Biochemist: The target is a DUF1488 domain-containing protein from Vibrio, with this sequence: MNQSVLFSDMKTWDEQRQSIYFTAQQGGALIDCWINKAGLEALSQKPVLDGPQAIQRFEECRFDIEDLAQEQIEDEAYNEAGEIEVIISLA

The binder is a nanobody, numbered sequentially along its chain, which starts as: EVQLQASGGGLVQAGGSLRLSCAASRSSVKLILFGWYRQAPGKQRELVASIMRYSPPFYPDSVKGRFAISRDNAENTVYLQMNSLKPEDTAVYYCNTYTSRGDEFWGQGTQVTVSS

Where does it sit?

Structural biologist: Against an acidic helical stretch of the target bearing D64, D67 and E71, with L43, Q45, L68 and the loop around I88 nearby. Every structure here, and every gain, loss or tie, is a computational estimate rather than a measurement.

Biochemist: The starting design is our incumbent, the best so far, and each variant is made from the current incumbent. Its F58, in CDR2, rests on target Q45. Does F58→S leave predicted affinity intact?

Structural biologist: No, it drops. The variant has no reliable pose, but serine may offer Q45 too little surface.

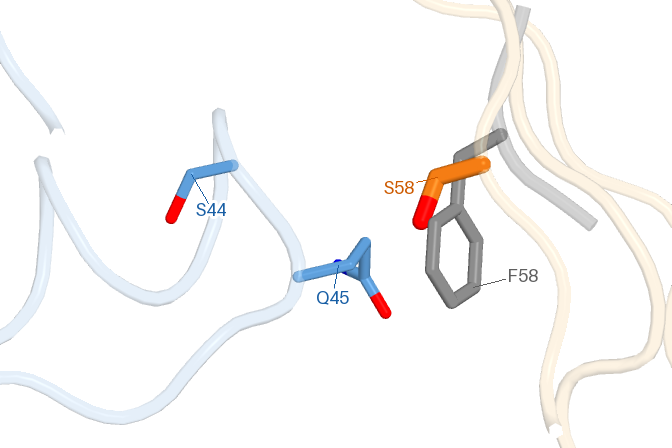
Binder mutation F58→S beside target S44 and Q45, with the old side chain gray, the new one orange and target residues blue. Each close-up shows one of several predicted models, with close polar atoms joined by dashes; only those that persist from model to model count as bonds in the text.

Biochemist: In CDR3, Y98 packs against target I88, S89 and L90 and hydrogen-bonds to the S89 backbone, while binder T99 grazes I88. If built, would a variant with Y98→K and T99→S beat the incumbent?

Structural biologist: Probably not; it is predicted to fall short. Lysine may suit that largely nonpolar loop poorly, though the two mutations can't be separated.

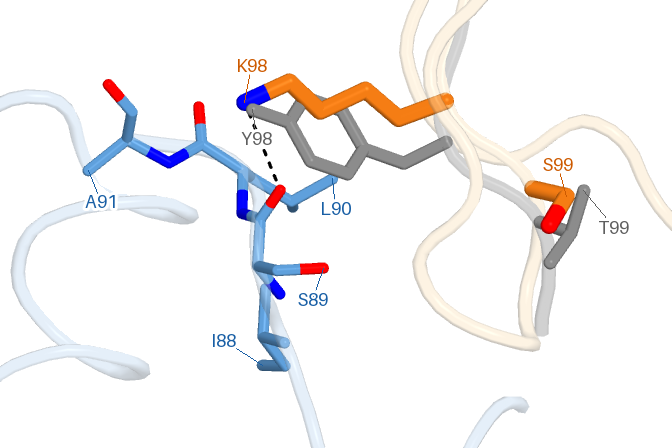
Y98→K and T99→S beside target I88, S89, L90 and A91.

Biochemist: Back at the contact with target Q45, is modelled binding better after F58→K, or not?

Structural biologist: It's worse. The placement is uncertain; perhaps a flexible, charged side chain settles poorly against Q45.

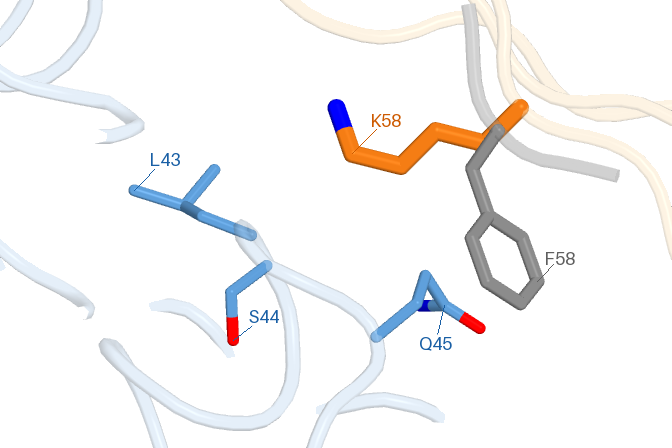
F58→K near target L43, S44 and Q45.

Biochemist: Binder Y54 lies against target F63, D64 and D67, its backbone hydrogen-bonding to D64. Binder S100 touches target E71 and makes a backbone hydrogen bond to Q72. Is Y54→K with S100→N an upgrade or a downgrade?

Structural biologist: A predicted downgrade. Losing the ring's broad packing is a plausible cause, but either mutation could contribute.

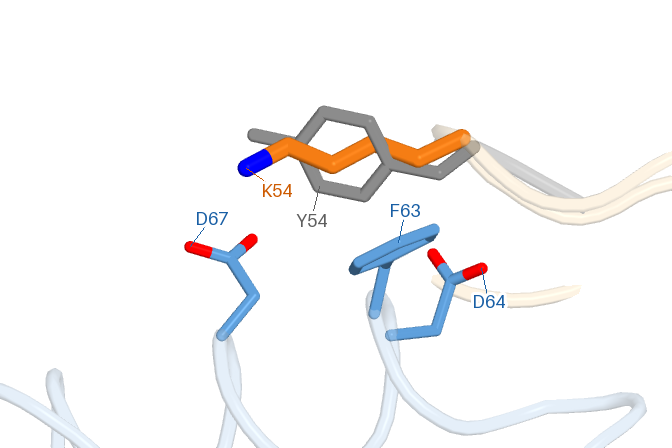
Y54→K with target F63, D64 and D67.

Biochemist: In CDR1, I32 contacts target L68; in CDR3, E104 only brushes target A91. Would I32→K with E104→D make a stronger or a weaker candidate?

Structural biologist: Stronger, the predictions suggest, so both mutations enter the incumbent. K32 keeps the L68 contact and forms salt bridges with target D67 and E71. Binder D104 has no steady partner, binder S100 gains contact with L68, and binder K30 loses its bridge to D67. Lysine plausibly fits because its hydrocarbon stem covers the leucine while its charged tip reaches the acids, though its effect isn't isolated.

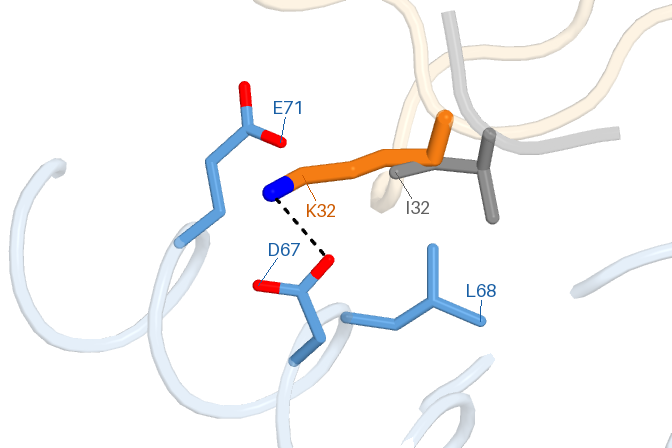
I32→K with target D67, L68 and E71.

Biochemist: Binder M52 now sits against target L43 and D64, and binder S100 against target L68 and E71, still bonded to Q72. Do M52→H and S100→F leave affinity intact?

Structural biologist: No, computed affinity drops sharply, and no dependable pose emerges. Histidine may be too polar for L43, or phenylalanine too bulky for the serine's place.

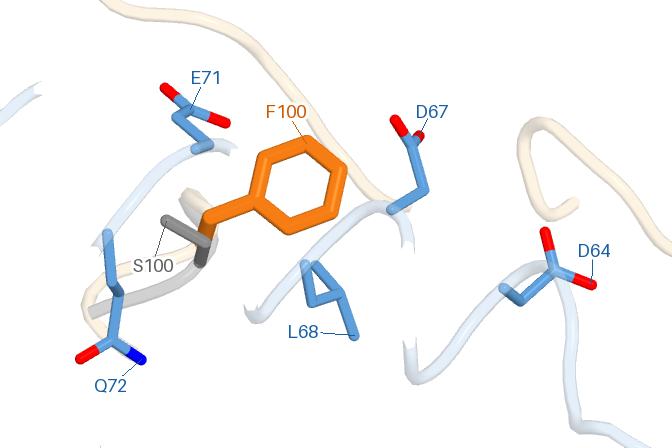
S100→F among target D64, D67, L68, E71 and Q72.

Biochemist: Binder Y98 currently touches target I88 and S89, with its hydrogen bond to the S89 backbone. Would a Y98→L variant outdo the incumbent?

Structural biologist: Probably not; weaker binding is expected. As a lone mutation, it suggests that hydrophobicity isn't enough here: tyrosine's flat ring, its hydrogen bond or both seem to matter.

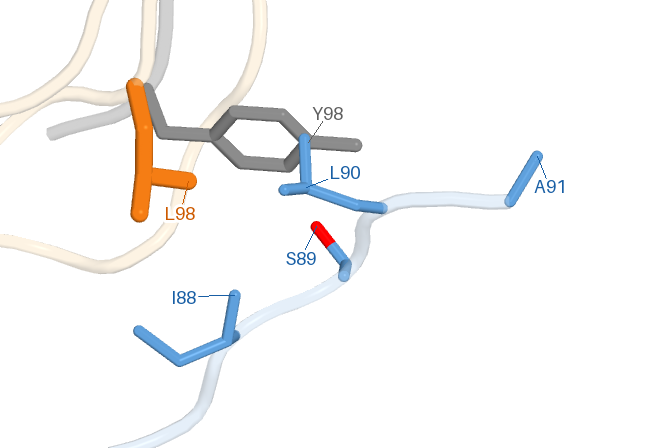
Y98→L beside target I88 through A91.

Biochemist: Binder R53 forms a salt bridge with target D67 and a backbone hydrogen bond to D64. Binder S55 holds D64 through both backbone and side chain. Is binding better after R53→M and S55→R?

Structural biologist: No, it's predicted to be far worse. Methionine can't form that bridge, and arginine probably can't reproduce serine's close grip on D64. Either loss might be responsible.

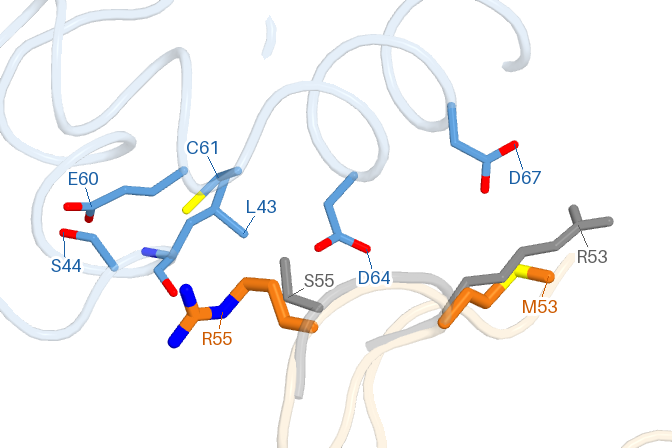
R53→M and S55→R near target E60, C61, D64 and D67.

Biochemist: Take F58→Y, at target Q45, together with Y98→E, at target I88 and S89. An upgrade or a downgrade?

Structural biologist: A large downgrade in predicted binding. I suspect the cost of putting a negative charge beside a nonpolar loop on an acidic target, but the added hydroxyl at binder position 58 could also matter.

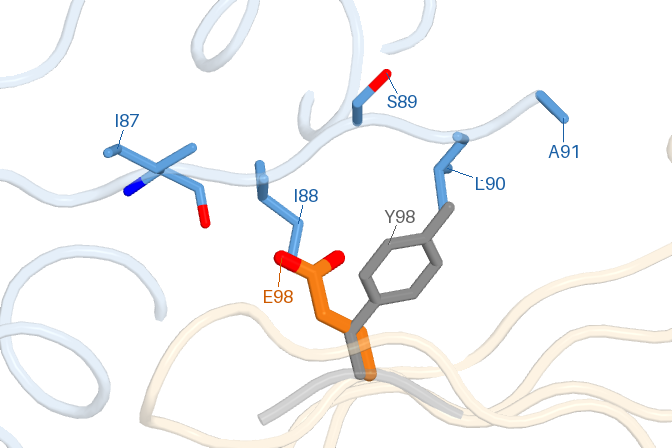
Y98→E beside target I87 through A91.

Biochemist: Y54→F removes the hydroxyl from the ring lying on target F63, D64 and D67, and S55→G removes a side chain bonded to D64. Is that pair a stronger or a weaker candidate?

Structural biologist: Much weaker, by prediction. Glycine gives up a hydrogen bond and may loosen the loop, although this variant alone can't assign the blame.

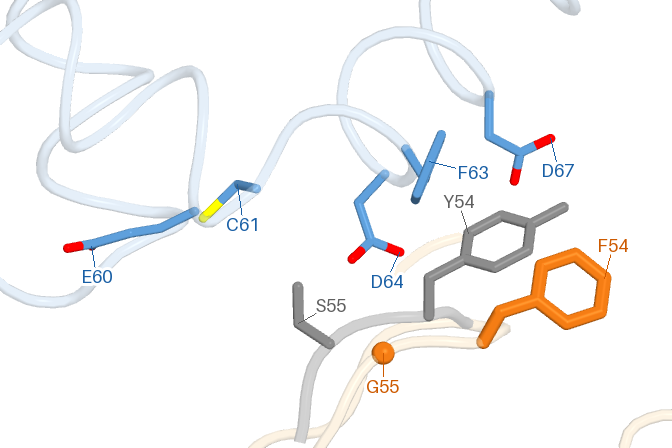
Y54→F and S55→G with target E60, C61, F63, D64 and D67.

Biochemist: Does Y54→K alone, replacing that same ring on target F63, D64 and D67, leave affinity intact?

Structural biologist: No, predicted affinity falls steeply. There's no trustworthy pose to inspect, but the ring's packing seems worth more than a positive charge, even beside two acids.

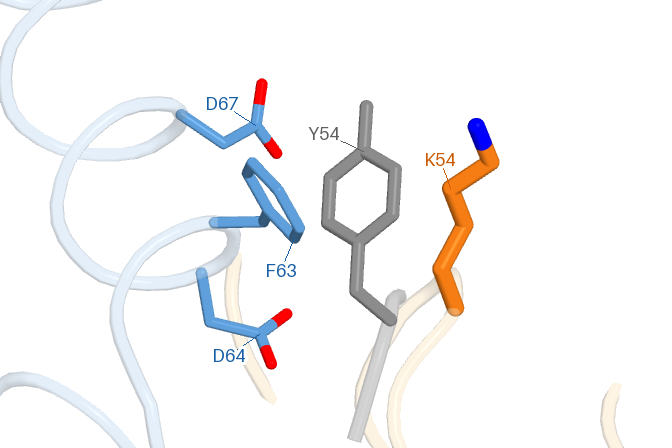
Y54→K beside target F63, D64 and D67.

Biochemist: Binder R101 now leans on target Q72 and A77, while binder Y98 holds target I88 and S89. Assuming Y98→T with R101→V were built, would it beat the incumbent?

Structural biologist: Probably not; it's expected to fall far short. Both replacements are short and branched, and may fail to reach the old partners.

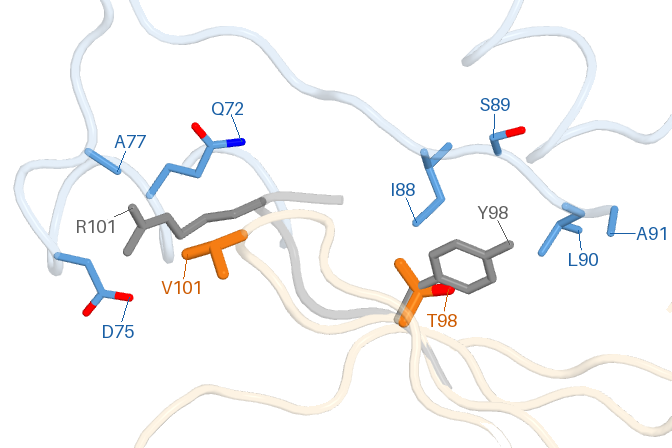
Y98→T and R101→V with target Q72, D75, A77, I88 and S89.

Biochemist: Binder L33 scarcely meets target I88, whereas binder S55 bonds twice to target D64. Is binding better after L33→D and S55→H, or not?

Structural biologist: Modelled binding is much worse. Aspartate may be unwelcome near I88, and histidine may crowd D64; their shares are unknown.

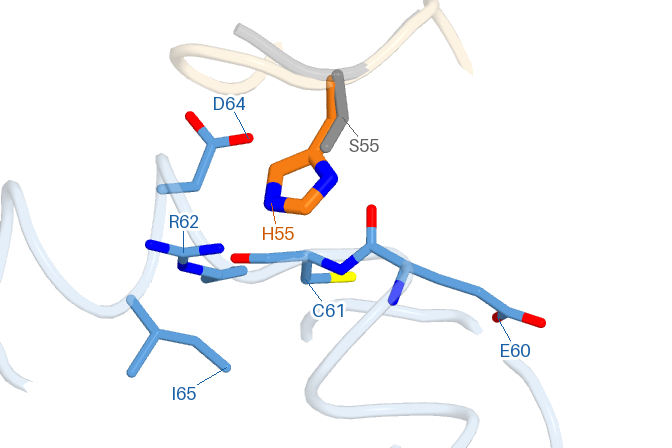
S55→H among target E60, C61, R62, D64 and I65.

Biochemist: F58→N and Y98→R replace the ring on target Q45 and the ring on target I88 and S89. Is that variant an upgrade or a downgrade?

Structural biologist: A severe downgrade, as computed. Arginine can donate hydrogen bonds but may match that loop poorly in shape and charge. The asparagine could cost something too.

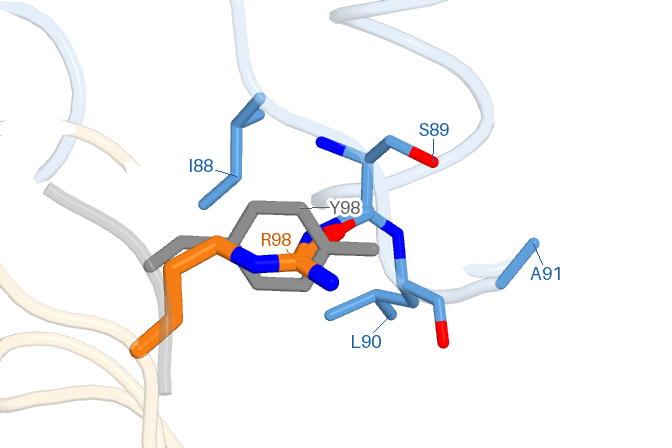
Y98→R with target I88, S89, L90 and A91.

Biochemist: Now pair Y54→F, on target F63, D64 and D67, with F58→T, on target Q45. Stronger or weaker?

Structural biologist: Neither; it seems about equivalent in the predictions, so the incumbent stays. F54 keeps the tyrosine's contacts, T58 still meets Q45, and binder R53 adds packing against D67. Apparently neither the hydroxyl at 54 nor the ring at 58 is essential, which points to glycine as the likelier problem when Y54→F accompanies S55→G.

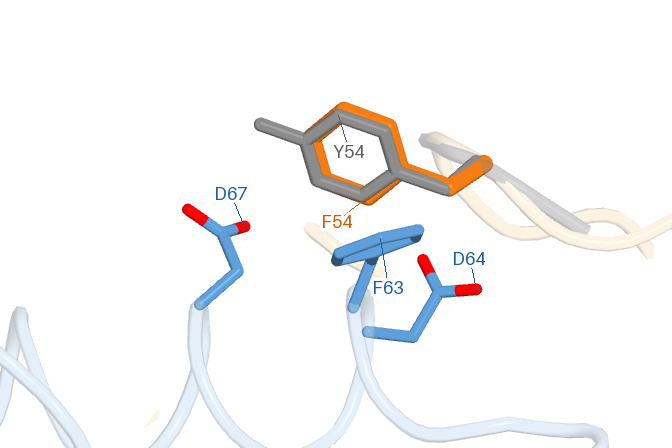
Y54→F beside target F63, D64 and D67.

Biochemist: Binder M52 touches target L43 and D64. Does M52→W leave affinity intact?

Structural biologist: Predicted affinity actually increases, and this becomes the incumbent. W52 keeps both contacts, reaches target L68 and I88, and hydrogen-bonds to the L43 backbone. The large indole probably spans these nonpolar residues while its NH anchors it. CDR3 adjusts too: Y98 gains a hydrogen bond to the backbone of target I87 but loses its packing on S89, and binder S100 trades its contacts with target L68 and Q72 for a hydrogen bond to E71.

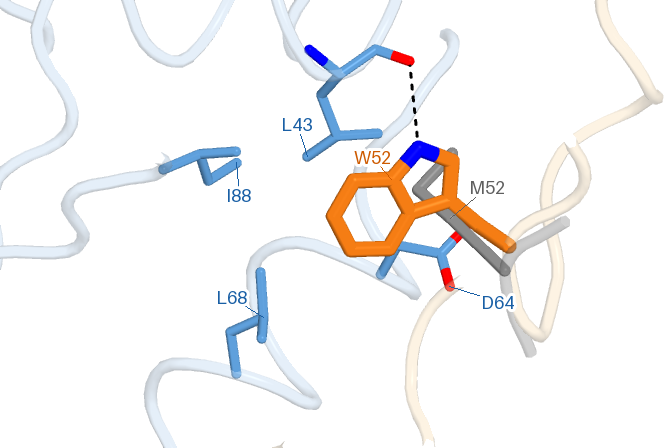
M52→W among target L43, D64, L68 and I88.

Biochemist: Binder L33 now touches target L90. Binder Y98 lies on target I88 and L90 and bonds to the I87 and S89 backbones. Would a variant with L33→Q and Y98→W beat the incumbent?

Structural biologist: Most likely, yes, by a wide predicted margin, and both mutations are kept. Q33 still touches L90. W98 gives up the I87 bond but retains the other contacts and adds target L68, while binder R53 gains packing on target D67. Tryptophan plausibly offers a broader ring that still donates a hydrogen bond, but the credit belongs to the pair.

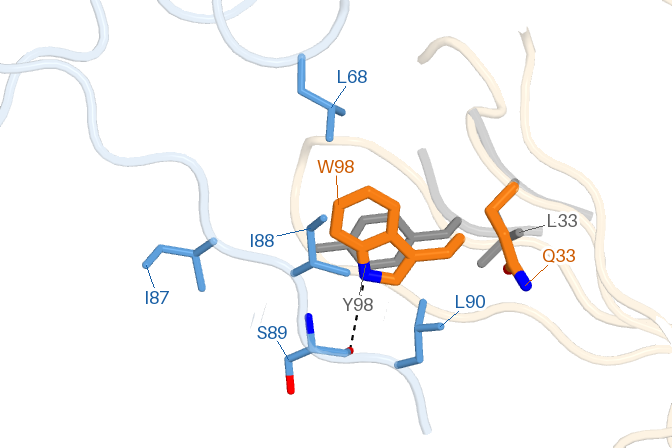
L33→Q and Y98→W with target L68, I87, I88, S89 and L90.

Biochemist: Which design comes out best overall?

Structural biologist: The one carrying I32→K, L33→Q, M52→W, Y98→W and E104→D. It is predicted to bind far better than the start, with a confidently modelled interface. Its sequence is: EVQLQASGGGLVQAGGSLRLSCAASRSSVKLKQFGWYRQAPGKQRELVASIWRYSPPFYPDSVKGRFAISRDNAENTVYLQMNSLKPEDTAVYYCNTWTSRGDDFWGQGTQVTVSS

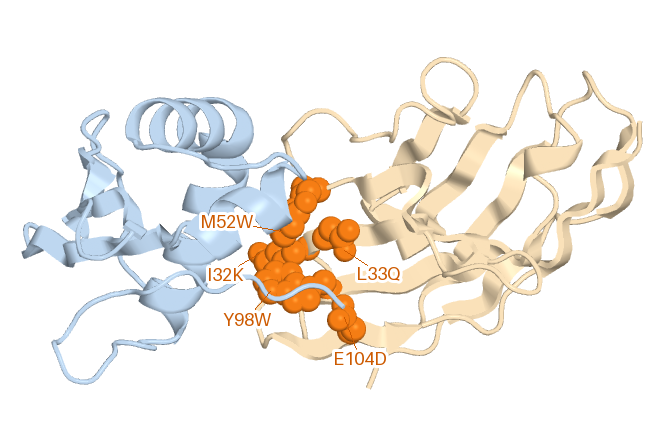
The whole final complex, with the target pale blue, the binder pale orange and side chains that differ from the start as orange spheres.

Biochemist: So what does this target want from a binder?

Structural biologist: The predictions favor large aromatics that can donate hydrogen bonds at binder positions 52 and 98, covering target L43, L68, I88 and L90 while bonding to the backbone. Along the acidic helix, they favor a binder with a ring at 54, a small serine at 55 to hold target D64, and positive side chains at 32 and 53, with both bridging to target D67 and the lysine also to E71. The evidence for 32, 53 and 55 comes only from paired mutations.

Binder position 58 accepts phenylalanine, or threonine at least alongside F54, but fares worse with serine or lysine. The predictions also argue against giving up the ring at 54 or 98, disturbing binder S55, or adding positive charge merely because the target is acidic. Charge seems useful where it reaches an acid without sacrificing packing.